# A nanobody against a DUF7793 domain-containing protein

The surface this nanobody covered on its target, a DUF7793 domain-containing protein, was made of helices and neighboring loops, with hydrophobic side chains, exposed backbone and acidic groups lying close together. Every structure and binding effect described here was computed rather than measured, and is best read as a plausible guess.

Target sequence: MKRIVETEWTTMWLENDILFFVWKEGISIDLSGAKKTVARRMLLQQGKPYRILCNINGVRHIEKEAWHFLSGEGAELVEELVLVAATPLERVFSKYISTRLRSAPIKVFPDMETARKYLMQHR

Starting nanobody: QVQLQESGGGLVQPGGSLRLSCAASGDTSSIYFMGWYRQSPGKQRELVATIASRGRKYHVYSVKGRFTISRENAKNAWYLQMNSLKPEDTGVYYCHAFGSDAPRSWGQGTQVTVSS

Modelled complex:
Amino acid sequence: MKRIVETEWTTMWLENDILFFVWKEGISIDLSGAKKTVARRMLLQQGKPYRILCNINGVRHIEKEAWHFLSGEGAELVEELVLVAATPLERVFSKYISTRLRSAPIKVFPDMETARKYLMQHR
Amino acid sequence: QVQLQESGGGLVQPGGSLRLSCAASGDTSSIYFMGWYRQSPGKQRELVATIASRGRKYHVYSVKGRFTISRENAKNAWYLQMNSLKPEDTGVYYCHAFGSDAPRSWGQGTQVTVSS
């Protein structure tokens, strides 16, 4: 049975040694929310790095401080980051993440199915 | 807040062993995992091993089979047993706590030097 972790901002779960990290529709992310969400991710990870599928579809806004946290300290235990970014705005966010995340390789896909295929085939 | 103190570093010949210790003081109840990291000259700090609050251990591939992370709850201490040391293991070793609060706690570091 798949254990799903829900927060105010995200839905997370482990499946086939991949951590799925899906932001909820229409949210704005501040530093407090980013810290709480990462803390829940870390609790799920139990000290093990994972390849992470991160879906940012529907995210409305990321505050500057939240952004710095997520791309730095908040990226701890990320083995590889796979972003799902469908809209032009989300593609802009993915570009900024790609230039700032130095601790792990990053790839960007337009949808969940394509991202999931990539992760399953390369693992 | 958690305060961390590393010890046990030193100079050792290749093939030798060292045991690093990390003593924690303050409130440790919110810690999800403790980890050892190392920083070699000119490189970024890198993960070596972790131990979760429930006891699950993780070791990076380059040290697996040679290093073992452990915890002694009675002493509020964590250890890194390092066997079969190689020159590439040289660096400053840090213990690190991650939990529900930010910023994350780091120790001061202990130098490990592996050379003939």

Numbering is sequential along each chain, with no antibody scheme applied. In the starting model, the binder's CDR1 lay against the target helix bearing A39, M42 and L43, while CDR2 followed the target loop from Q46 to P49. CDR3 reached target M42, E73 and E76. Each variant was made from, and compared with, the best design so far, called the incumbent.

## CDR2 and CDR1 along the loop and helix

The first mutation, Y58L, replaced a CDR2 tyrosine that rested on target K48 and P49. The bottom line was far poorer predicted binding. The variant could not be placed on the target with confidence, so I could only infer that leucine was a poor substitute for a flat ring lying against proline and the lysine's hydrocarbon stem.

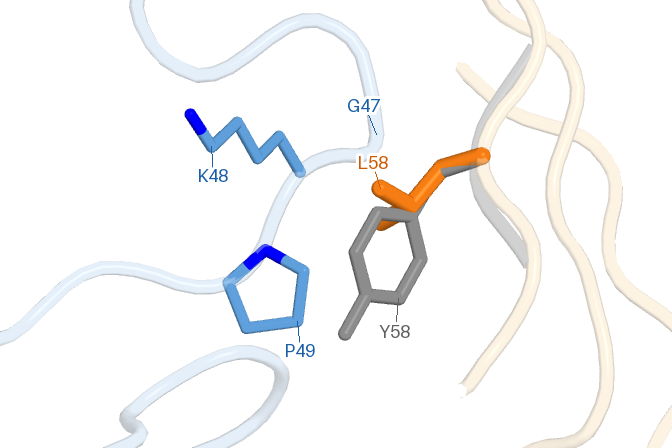
Y58L laid onto the earlier design's pose near target G47, K48 and P49, with the old side chain gray, the new one orange and target residues blue. The close-ups each come from a single predicted structure, whose polar contacts are dashed; the discussion ignores those that don't recur across predictions.

Y58I put a beta-branched side chain in place of the same tyrosine over target K48 and P49. The modeling suggested that it greatly loosened binding relative to the incumbent. No reliable pose emerged, and hydrophobicity alone seemed insufficient here.

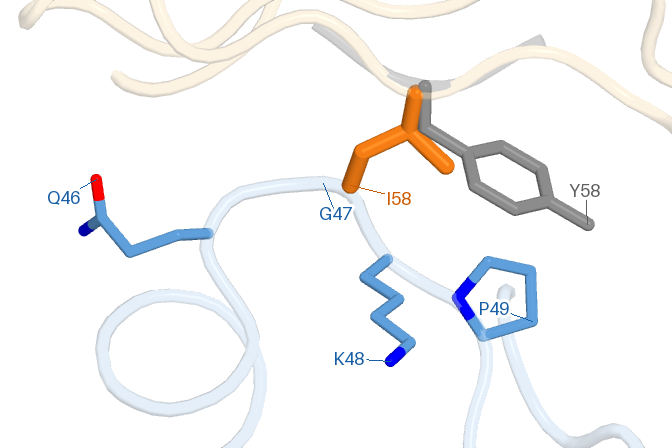
Y58I overlaid on the earlier pose, with target Q46, G47, K48 and P49.

In CDR1, Y32H changed the tyrosine that lay on target A39, M42 and L43. With histidine introduced, the computed verdict was essentially no change. H32 kept only L43, but binder F98 now also reached that leucine, which may have offset the lost packing.

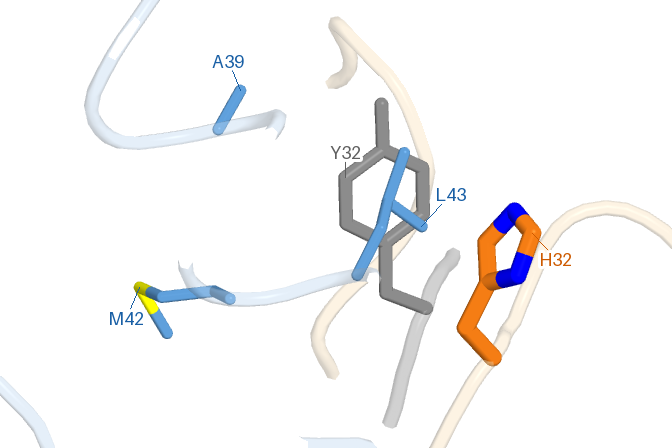
Y32H beside target A39, M42 and L43.

Next door, F33V shortened a phenylalanine that contacted target M42, G47 and L77. In this model, it appeared to leave the nanobody worse at binding. Its placement was uncertain, but valine was plausibly too short to span the helix and adjacent loops.

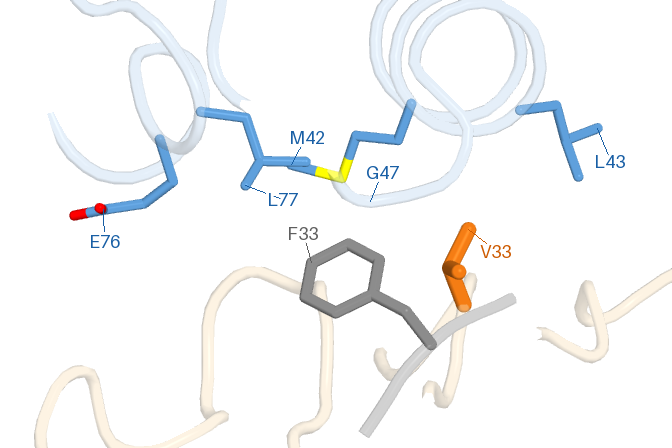
F33V among target M42, L43, G47, E76 and L77.

Back in CDR2, Y58V exchanged the ring on target K48 and P49 for a small branched group. The result was much poorer predicted binding, with no trustworthy pose. Leucine, isoleucine and valine had now behaved alike, pointing to a need for tyrosine's ring, reach or hydroxyl.

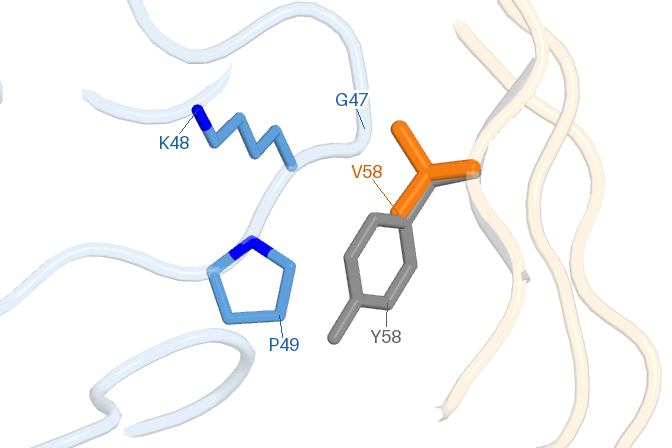
Y58V superimposed on the earlier pose, next to target G47, K48 and P49.

F33N offered a polar amide where the phenylalanine had met target M42, G47 and L77. The calculation suggested a far looser hold than the incumbent's. There were no dependable contacts to inspect, but asparagine gave up hydrophobic character as well as size, which could explain why it cost more than valine.

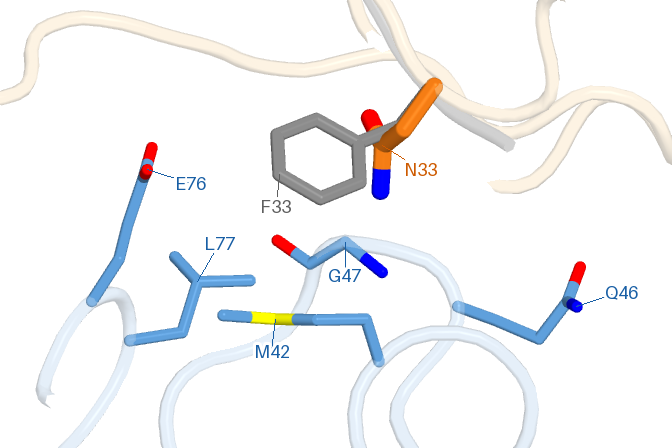
F33N laid onto the earlier pose, with target M42, Q46, G47, E76 and L77.

R56M removed the charge from a CDR2 arginine that only grazed target Q46. Once methionine was in place, the predicted verdict was about the same binding. M56 settled against Q46, while binder R104 lost its packing and salt bridge with target E73. Either the gain and loss balanced, or neither mattered much.

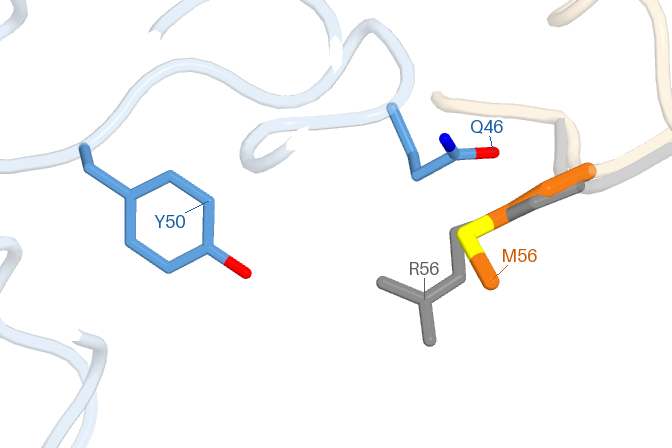
R56M near target Q46 and Y50.

Y32F removed just the hydroxyl from the ring lying on target A39, M42 and L43. As modeled, the nanobody came out worse at binding and had no well-defined pose. Since histidine had been tolerated, a polar group might help when this position holds a ring, though the starting contacts showed no hydrogen bond to explain it.

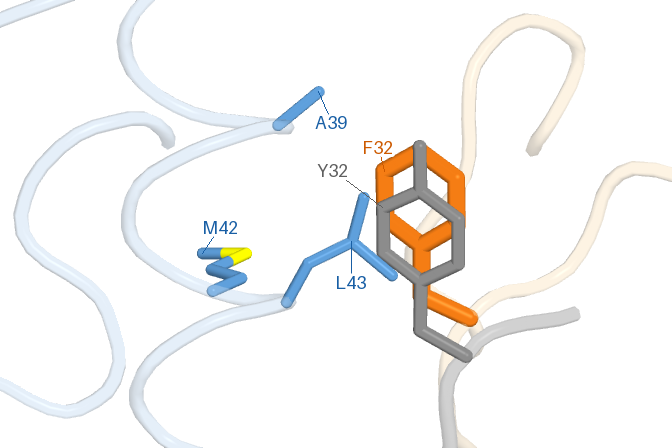
Y32F alongside target A39, M42 and L43.

Y32W/Y58Q enlarged the ring on target A39, M42 and L43 and replaced the one on K48 and P49 with an amide. The upshot for the pair was far poorer predicted binding, without a credible pose. Losing Y58 could have sufficed, given the earlier variants, so tryptophan's own effect remained unknown.

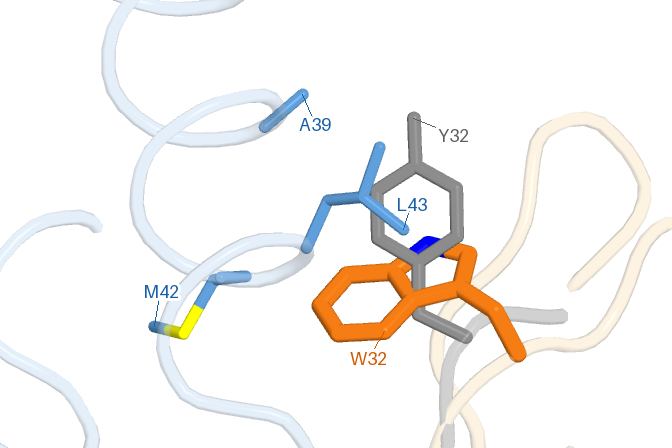
Y32W from the double variant, overlaid on the earlier pose with target A39, M42 and L43.

## CDR3 at the helix and CDR2 at the loop

F98R put a charged side chain where a CDR3 phenylalanine leaned on target M42. The modeling indicated looser binding than the incumbent's. No convincing arrangement was found; presumably the nearby target glutamates could not repay the loss of nonpolar packing on methionine.

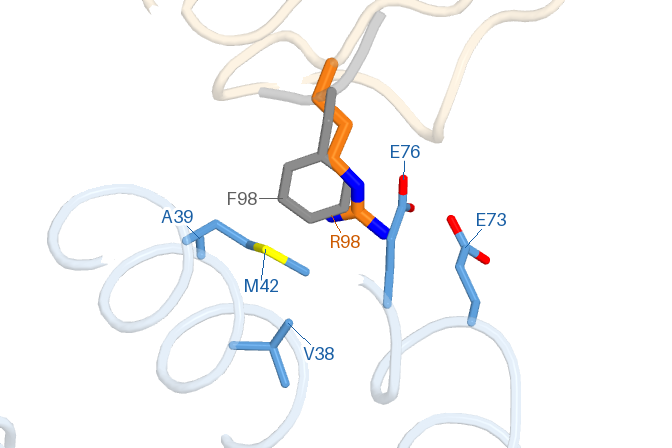
F98R superimposed on the earlier pose, among target V38, A39, M42, E73 and E76.

Y58D swapped the tyrosine on target K48 and P49 for an acid, which could in principle pair with the lysine. With aspartate introduced, the computed verdict was severe impairment. The pose was unresolved, and I inferred that an opposite charge could not replace tyrosine's broad packing surface.

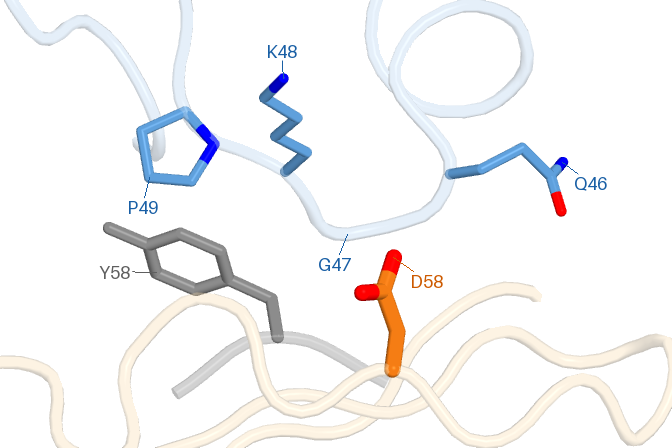
Y58D laid onto the earlier pose beside target Q46, G47, K48 and P49.

R56Y placed a ring where the arginine had brushed target Q46. In the model, this seemed to make the nanobody a worse binder, and its position was unclear. With methionine tolerated, the site may suit a flexible chain better than a rigid ring.

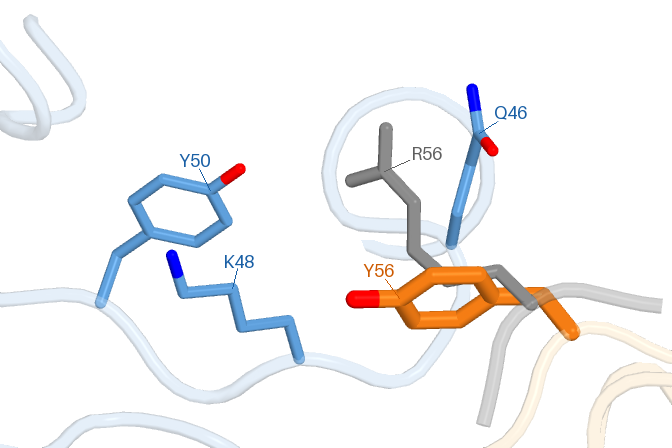
R56Y with target Q46, K48 and Y50.

## The acidic patch and the neighboring helix

R104Y replaced the CDR3 arginine that lay against target E73 and formed a salt bridge with it. The bottom line was improved predicted binding, and this variant became the incumbent. Y104 still rested on E73, and binder H96 added packing against target E76. A ring against the glutamate's methylene groups may have been worth more than the ion pair, which carries a desolvation cost.

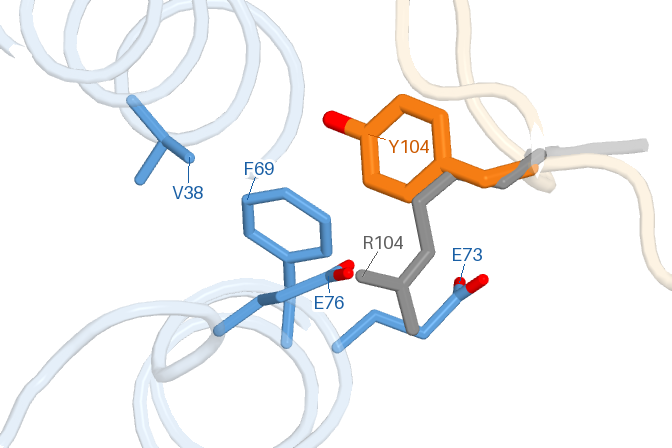
R104Y near target V38, F69, E73 and E76.

On that background came Y32I/A52S. In the incumbent, binder Y32 now contacted only target L43, and binder A52 in CDR2 sat against Q46. The modeled complex suggested that the pair tightened binding, and both mutations were carried forward. I32 met M42 and L43, S52 stayed on Q46, and binder R54 gained contact with Q46. Isoleucine may have fitted the hydrophobic helix face, and serine the polar glutamine, but their contributions could not be separated.

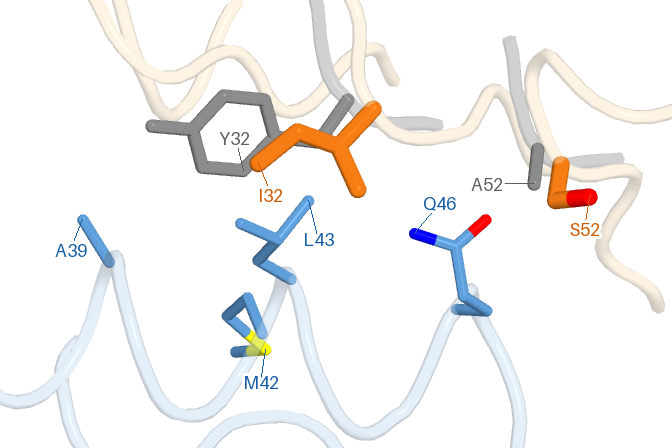
Y32I/A52S with target A39, M42, L43 and Q46.

P103E changed a CDR3 proline that had no consistent contact with the target. With glutamate added, the predicted verdict was improvement, and the mutation was kept. E103 only skimmed target K35. Binder H96, however, moved its hydrogen bond and packing from target E76 to E73, and binder F98 also came against E73. Releasing proline's backbone constraint probably let the loop resettle, perhaps helped by attraction to the lysine.

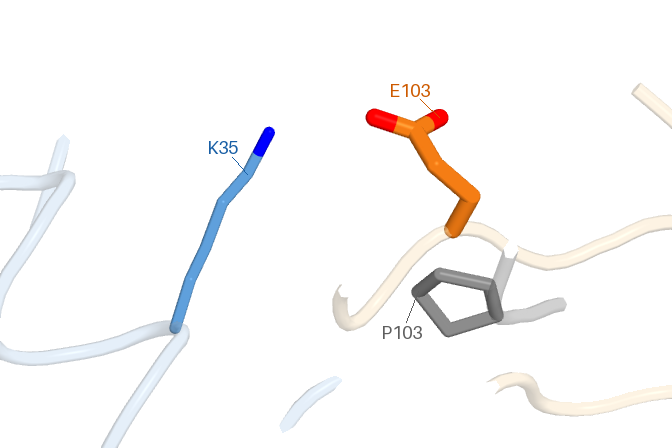
P103E near target K35.

H96R lengthened the CDR3 residue that now touched and hydrogen-bonded to target E73. In this model, it appeared to leave the nanobody far worse at binding. R96 formed salt bridges with E73 and E76, and binder Y104 reached target M42. Yet binder I32, F98 and A102 lost their packing on target A39, E73 and F69, respectively. The longer side chain may have gained its ion pairs by disturbing the surrounding fit.

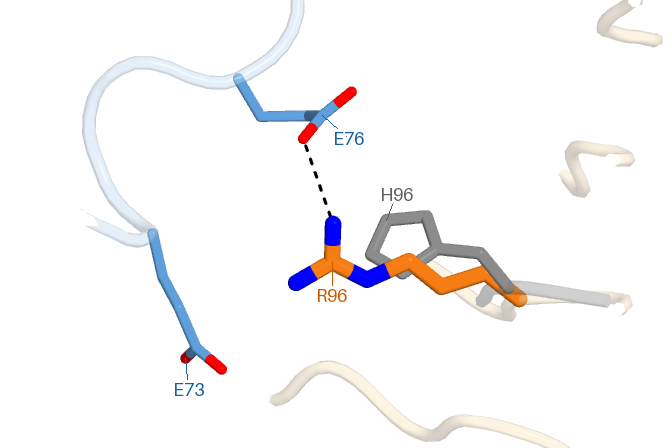
H96R beside target E73 and E76.

## The interface as a whole

The best design carried Y32I/A52S/P103E/R104Y. Its predicted binding was far better than the starting nanobody's, although the modeled interface was only moderately certain.

Final nanobody: QVQLQESGGGLVQPGGSLRLSCAASGDTSSIIFMGWYRQSPGKQRELVATISSRGRKYHVYSVKGRFTISRENAKNAWYLQMNSLKPEDTGVYYCHAFGSDAEYSWGQGTQVTVSS

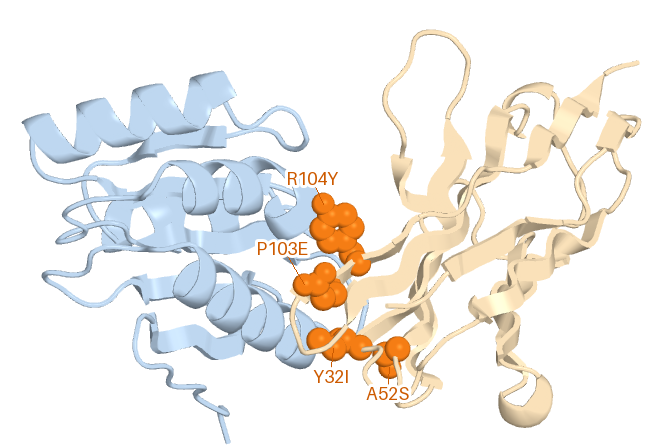
The whole final complex, with the target pale blue, the binder pale orange and side chains that differ from the start shown as orange spheres.

The predictions favored an aromatic foundation: binder Y58 on target K48 and P49, F33 across M42, G47 and L77, and F98 on M42 and E73. Around target E73, they favored a compact hydrogen-bonding histidine at binder position 96 and tyrosine at 104, with glutamate rather than proline at 103. Isoleucine at 32 and serine at 52 were favored as a pair.

The final model also had binder Y37, T50 and W106 hydrogen-bonded to target E76, the G47 backbone and E73, respectively. Binder L47 lay on target P49, and binder A102 on K35 and F69, but none of these supporting positions was varied.

The predictions argued against aliphatic or acidic replacements at binder position 58, small side chains at 33, phenylalanine at 32, tyrosine at 56, and arginine at 96 or 98. Even beside this target's glutamates, they favored close packing over additional salt bridges.